# Editing a nanobody against nuclear transport factor 2

The starting design is a nanobody that rests against its target, nuclear transport factor 2, mainly through its CDR3 loop.

Target sequence: MGDKPIWEQIGSSFVQHYYQLFDTDRTQLGAIYIDASCLTWEGQQFQGKAAIVEKLSSLPFQKIQHSITAQDHQPTPDSCILSMVVGQLKADEDPIMGFHQMFLLKNINDAWVCTNDMFRLALHNFG

Starting design: QVQLVESGGGVVQPGRSLRLSCAASGFTDSNNLMGWYRQAPGKQRELVASIWSKGSDTNYADSVKGRFTISRDNSKNTMYLQMNSLKPEDTAVYYCAKLGFKDNLLYQYWGQGTQVTVSS

The predicted pose of the binder on its target:
Amino acid sequence: MGDKPIWEQIGSSFVQHYYQLFDTDRTQLGAIYIDASCLTWEGQQFQGKAAIVEKLSSLPFQKIQHSITAQDHQPTPDSCILSMVVGQLKADEDPIMGFHQMFLLKNINDAWVCTNDMFRLALHNFG
Amino acid sequence: QVQLVESGGGVVQPGRSLRLSCAASGFTDSNNLMGWYRQAPGKQRELVASIWSKGSDTNYADSVKGRFTISRDNSKNTMYLQMNSLKPEDTAVYYCAKLGFKDNLLYQYWGQGTQVTVSS
């Protein structure tokens, strides 16, 4: 319980905020991406902040809630943070679905931004 | 402009005490985590203690539990580390750090560090 490394504090804080913002107003997620960012959403790539925000804003649901089951964070050799999330989401009245998402976080001008983002719905349900 | 300025470091004998201070300026966030980290020569920077903006949620490294106490005074935007029963193993540069949100971005700031040397 004692020591939590800095990359875990940064990664978990980012991930918690990301889904809170996503679930309340995903149109505001542009702040966390940069022009160099890339999103892969279910195998389809979106390059740059504008394309990423457009994709997320156009997703076909009105309400969504993410629930994190597990998360892992690693420092990279070049001082980024790799964050992996496994969880469940409920969009509108659809059945609860599992998902996986990975973020690469980079510190630019004292702020942690997401340069790479990969999302997939889980192929299997978790028990 | 955001700044974190540490003070209170020095050279002391084992068993003595020091109190570190970290004055923070340029912040407007109400919900943040502040902490003390230390780095000894040839070692990685490690968490010593952290404290949430509410002041009641604290976390300590096992190596300092019972000897160190972290606190903060939000009215002065200042965080403190009371270091009692100091040991040679506590010798390090101590850094103040702040992790907080501004405009939906997670910001991380570090101070310049203050040297603590515990030697006979």

Structures and outcomes are computed, so statements about binding reflect predicted interface quality, untested by experiment. Numbering runs sequentially along each chain, not by an antibody scheme.

In CDR3, Leu99 touches target Ile10, Phe101 meets target His17, and Asn104 reaches target His17, Leu21 and Gln28. Binder Leu105, Leu106 and Tyr107 lie along the target's Asp110–Trp112 stretch, with which binder Leu106 and Gln108 form backbone hydrogen bonds. Outside the loop, binder Leu33 and Tyr37 touch target Gln9 and Ile6, respectively. Each trial edits the best design so far.

## Trial 1: Leu105Ile, Leu106Asp and Gln108Phe

Predicted affinity decreases sharply with these edits. The variant cannot be placed reliably. Aspartate plausibly suits target Phe14 and Trp112 poorly, putting a charge where leucine was packed, but no edit is isolated.

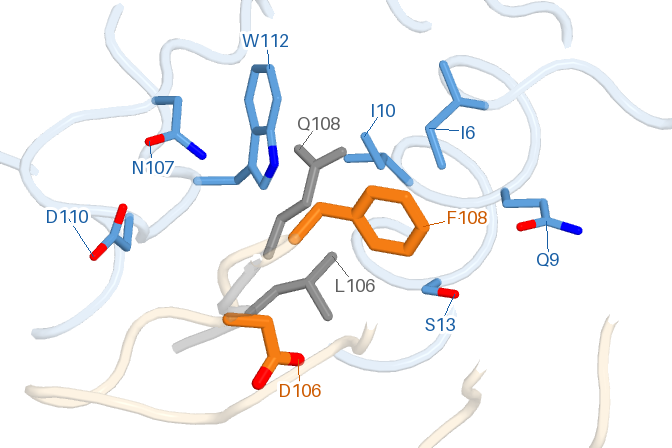
Leu106Asp and Gln108Phe laid onto the earlier pose near target Ile10, Asp110 and Trp112, with old side chains gray, new ones orange and target residues blue. In every panel, a dashed line is a polar contact in that particular model; a bond that most other predictions lack is treated as absent in the text.

## Trial 2: Leu99Asn

Leu99Asn is predicted to weaken binding. Asparagine hydrogen-bonds to target Ser13 and the Gln9 backbone but gives up target Ile10, and binder Asn104 loses its bond to target His17. The polar gains apparently do not repay these losses.

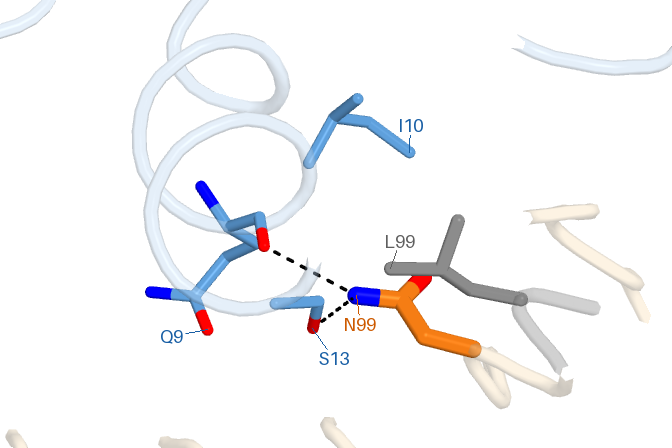
Leu99Asn beside target Gln9, Ile10 and Ser13.

## Trial 3: Leu105Phe

Leu105Phe is predicted to be strongly deleterious. Leucine fits among target Ala31, Ile32 and Ala111, whereas phenylalanine yields no trustworthy pose. Both are hydrophobic, so the ring's size or shape is the likely problem.

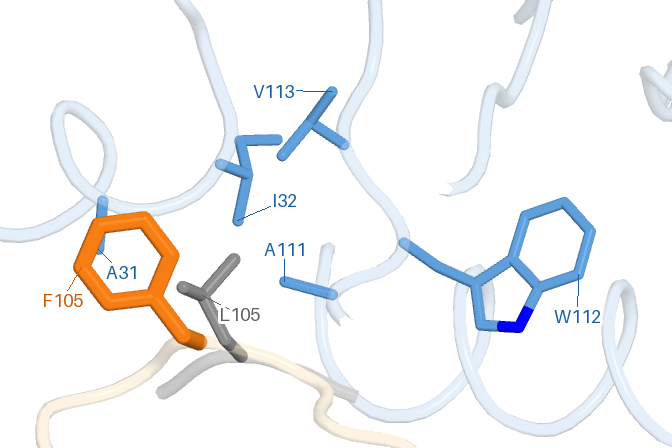
Leu105Phe among target Ala31, Ile32 and Ala111.

## Trial 4: Leu99His and Leu106Gly

This pair is predicted to weaken binding greatly, and the pose becomes uncertain. Histidine brings polarity to the position facing target Ile10, while glycine removes the side chain covering target Phe14 and Trp112. Either could be responsible.

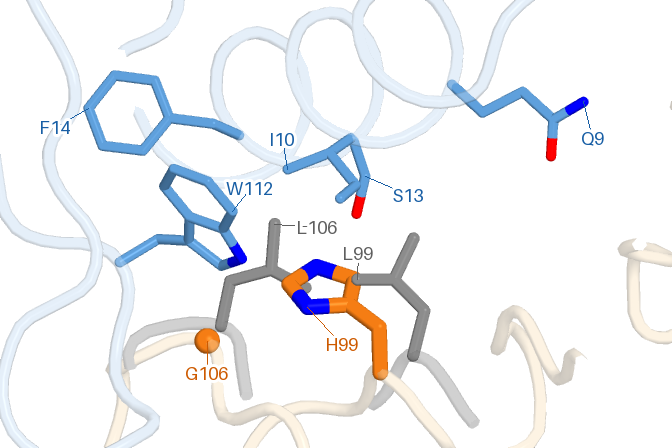
Leu99His and Leu106Gly near target Ile10, Phe14 and Trp112.

## Trial 5: Asn59Ile and Leu105Trp

Together, these edits cause a large decrease in predicted affinity, with no dependable pose. Binder Asn59 has no stable contact to lose, so suspicion falls on tryptophan crowding target Ala31, Ile32 and Ala111.

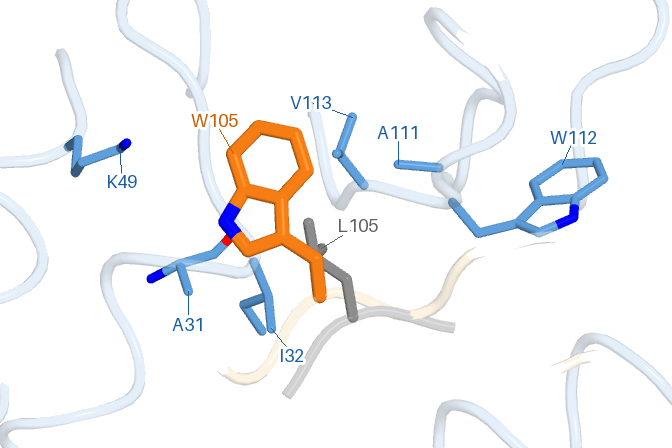
Leu105Trp near target Ala31, Ile32, Lys49 and Ala111.

## Trial 6: Asn59Leu and Leu105Phe

The combination is predicted to be highly deleterious, again leaving the placement unresolved. Leu105Phe does this alone, and Asn59Leu fails to rescue it.

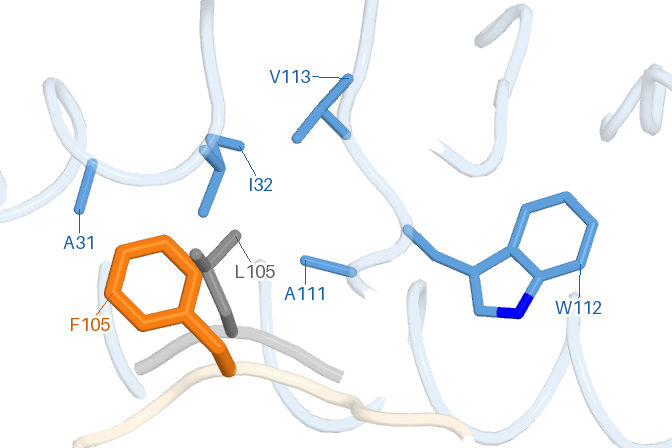
Leu105Phe beside target Ala31, Ile32 and Ala111.

## Trial 7: Trp52Glu and Leu105Ile

Predicted affinity increases, and both edits are carried forward. Binder Ile105 keeps target Ala31 and Ala111 but leaves Ile32. Binder Glu52 grazes target Gln9, where tryptophan had no lasting contact. Elsewhere, binder Asn104 gains packing against target His17, while binder Tyr107 loses it against target Asp110. These small changes do not clearly explain the gain.

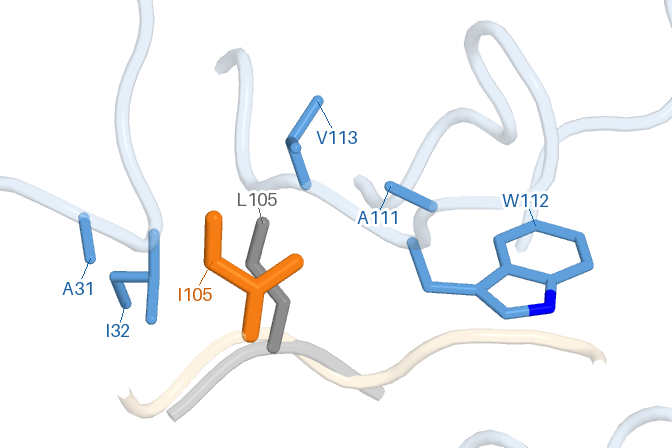
Leu105Ile among target Ala31, Ile32 and Ala111.

## Trial 8: Tyr107Gly

Tyr107Gly is predicted to weaken binding substantially. Tyrosine rests on target Ala111, which glycine only brushes. Distant contacts of the best design so far also vanish: binder Leu47 with target Ile6, and binder Asp57 and Thr58 with target Lys4. A more flexible loop may unsettle the whole interface.

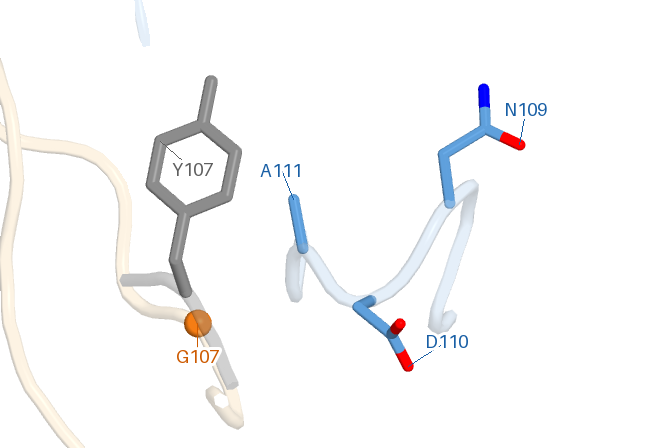
Tyr107Gly beside target Asn109, Asp110 and Ala111.

## Trial 9: Asp29Phe, Leu33Ile and Gly100Pro

With these edits, predicted affinity decreases steeply and no reliable pose emerges. Of the replaced residues, only Leu33 steadily touches the target, at Ile6 and Gln9. Isoleucine might disturb that fit, or proline might distort CDR3.

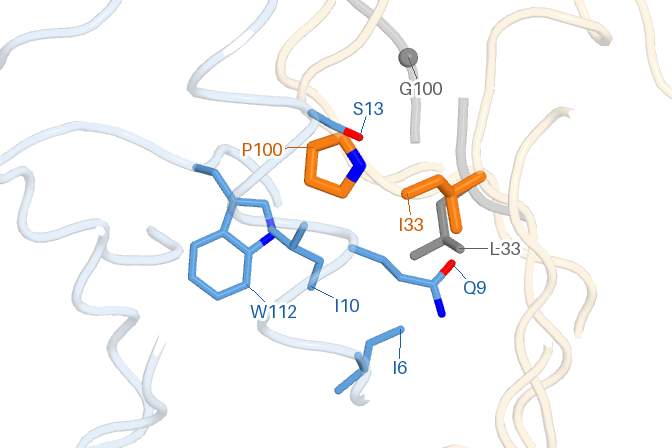
Leu33Ile and Gly100Pro laid onto the earlier pose near target Ile6, Gln9 and Ile10.

## Trial 10: Leu99Tyr and Phe101Tyr

The two tyrosines are predicted to be deleterious. Binder Tyr99 keeps target Ile10 and adds Trp112, while binder Tyr101 keeps target His17 and adds hydrogen bonds to Ser13 and Phe14. However, binder Asp57 and Thr58 release target Lys4, which may outweigh the local gains.

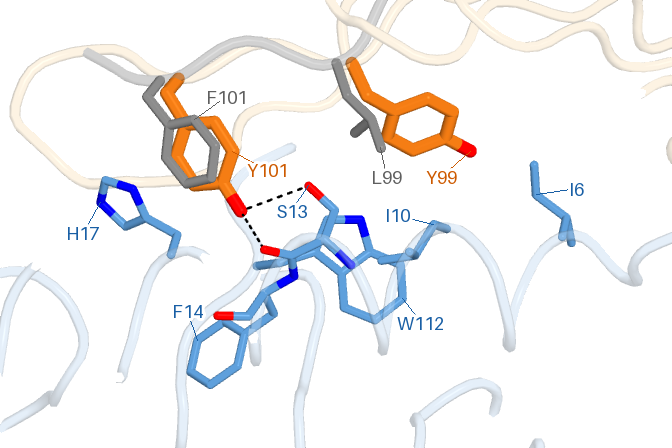
Leu99Tyr and Phe101Tyr near target Ile10, Ser13, His17 and Trp112.

## Trial 11: Asn59Tyr and Leu106Ser

These edits are predicted to weaken binding severely. Binder Tyr59 touches target Lys4 and Pro5, as asparagine does. Binder Ser106 retains the backbone bond to target Trp112 but loses the packing against it and Phe14, the likelier cause. Binder Leu99 also leaves target Ile10.

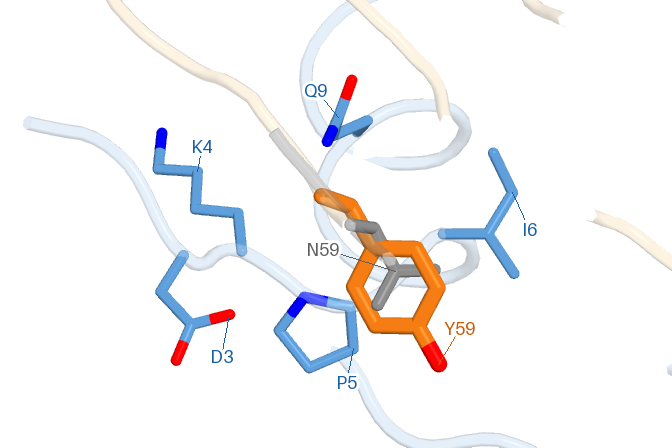
Asn59Tyr beside target Lys4 and Pro5.

## Trial 12: Leu33Asn and Leu106Gly

A large decrease in predicted affinity follows this pair. Binder Asn33 loses leucine's packing against target Ile6 and Gln9, and binder Gly106 keeps only the backbone bond to target Trp112. The nanobody shifts, forming new hydrogen bonds but breaking its Asp57 salt bridge to target Lys4. The leucines may help hold it in register.

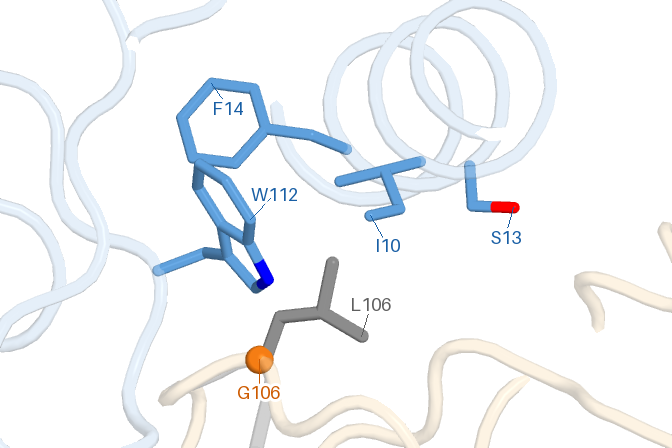
Leu106Gly near target Ser13, Phe14 and Trp112.

## Trial 13: Gly55Ser, Phe101Val and Gln108Trp

This set is predicted to be beneficial, and all three edits are kept. Binder Trp108 preserves the backbone bond to target Asp110 and adds packing against Ile10 and Trp112. Binder Val101 still meets target His17, and binder Ser55 merely skims target Met1. Binder Glu52 gains a salt bridge to target Lys4, though binder Leu106 loses packing against target Trp112. The larger nonpolar surface at binder position 108 plausibly helps, but its share is not isolated.

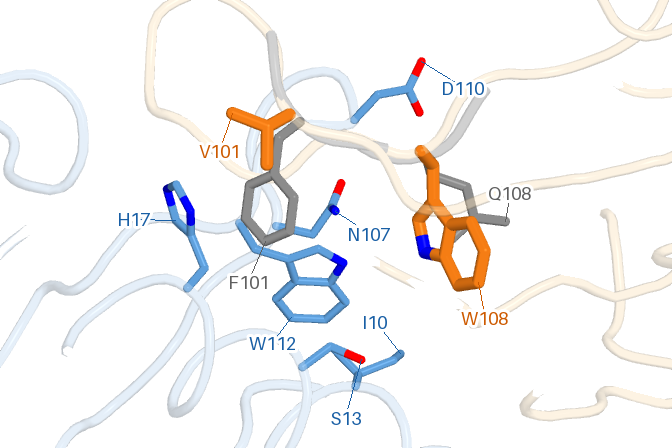
Gln108Trp and Phe101Val near target Ile10, His17, Asp110 and Trp112.

## Trial 14: Tyr107Arg

Tyr107Arg is predicted to strengthen binding and is carried forward. Like tyrosine, arginine lies against target Asp110 and Ala111, but it adds a salt bridge to Asp110 and a hydrogen bond to the target's Asn109 backbone. This charge pairing seems to outweigh binder Trp108 losing contact with target Trp112.

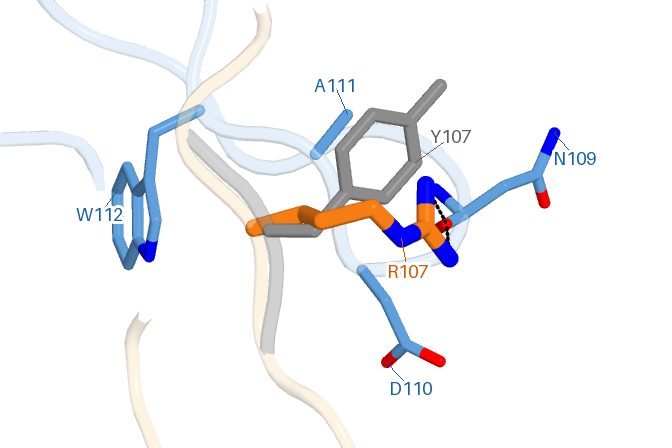
Tyr107Arg beside target Asn109, Asp110 and Ala111.

## Trial 15: Asn32Gly and Lys102Val

These edits are predicted to be roughly neutral and are not kept. Neither position holds the target steadily before or after, although neighboring binder Asn31 loses its hydrogen bond to target Ser13.

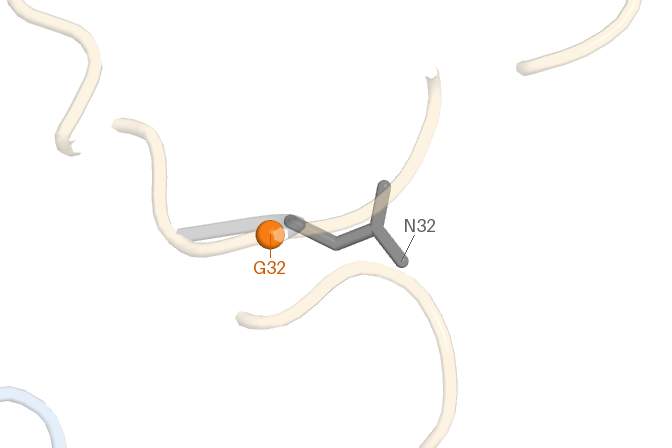
Asn32Gly, with no target residue close enough to draw.

## Trial 16: Ile51Asn, Asp57Gln and Trp108His

Predicted affinity decreases with this combination. Binder Gln57 still touches target Lys4 but cannot form aspartate's salt bridge, and binder Glu52 loses its bridge too. Binder His108 keeps target Ile10 and the Asp110 backbone bond, and adds a hydrogen bond to target Trp112. Binder position 51 loses only a faint contact. The broken charge pairs are a plausible cause.

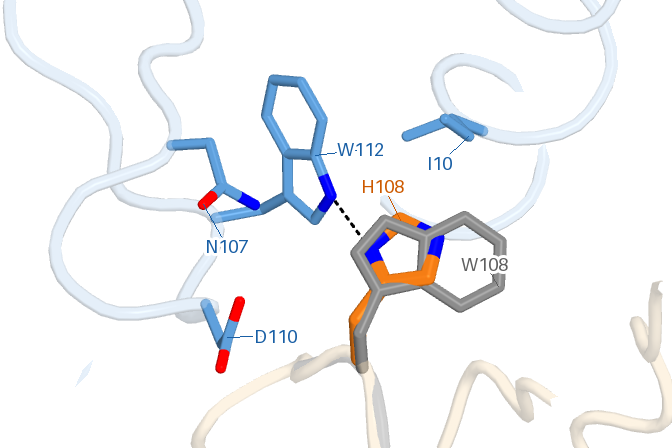
Trp108His near target Ile10, Asp110 and Trp112.

## The final design and what the target wants

The best design overall comes from trial 14 and carries Trp52Glu, Gly55Ser, Phe101Val, Leu105Ile, Tyr107Arg and Gln108Trp. Its interface is modelled confidently, and its predicted affinity is far above that of the start.

Final design: QVQLVESGGGVVQPGRSLRLSCAASGFTDSNNLMGWYRQAPGKQRELVASIESKSSDTNYADSVKGRFTISRDNSKNTMYLQMNSLKPEDTAVYYCAKLGVKDNILRWYWGQGTQVTVSS

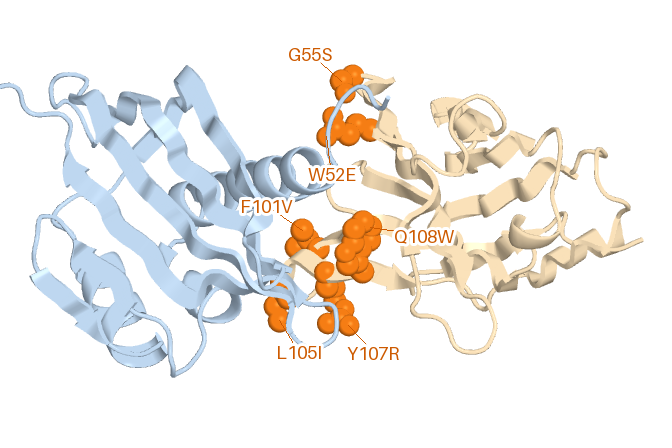
The final complex, with the target pale blue, the binder pale orange and side chains that differ from the start as orange spheres.

The predictions favor a CDR3 that pairs its backbone with target Asp110 and Trp112 and supplies well-sized hydrophobic side chains. In the binder, that means leucine at 99 for target Ile10, isoleucine or leucine at 105 for target Ala31 and Ala111, and leucine at 106 for target Phe14. Binder Val101 and Trp108 fit as well, though they arrive together. Arginine at 107, complementing target Asp110, is the only gain traced to a single edit.

The predictions also favor a second anchor in CDR2, where acidic Glu52 and Asp57 and the Thr58 backbone hold target Lys4. Binder Leu33 and Leu47 add packing against target Ile10 and Ile6.

They disfavor aromatic rings at binder position 105, asparagine at 99 and glycine at 107. Small or polar residues at 106 also fare badly, though always alongside other edits. Extra hydrogen bonds appear to be a poor trade when they cost hydrophobic packing or the hold on target Lys4.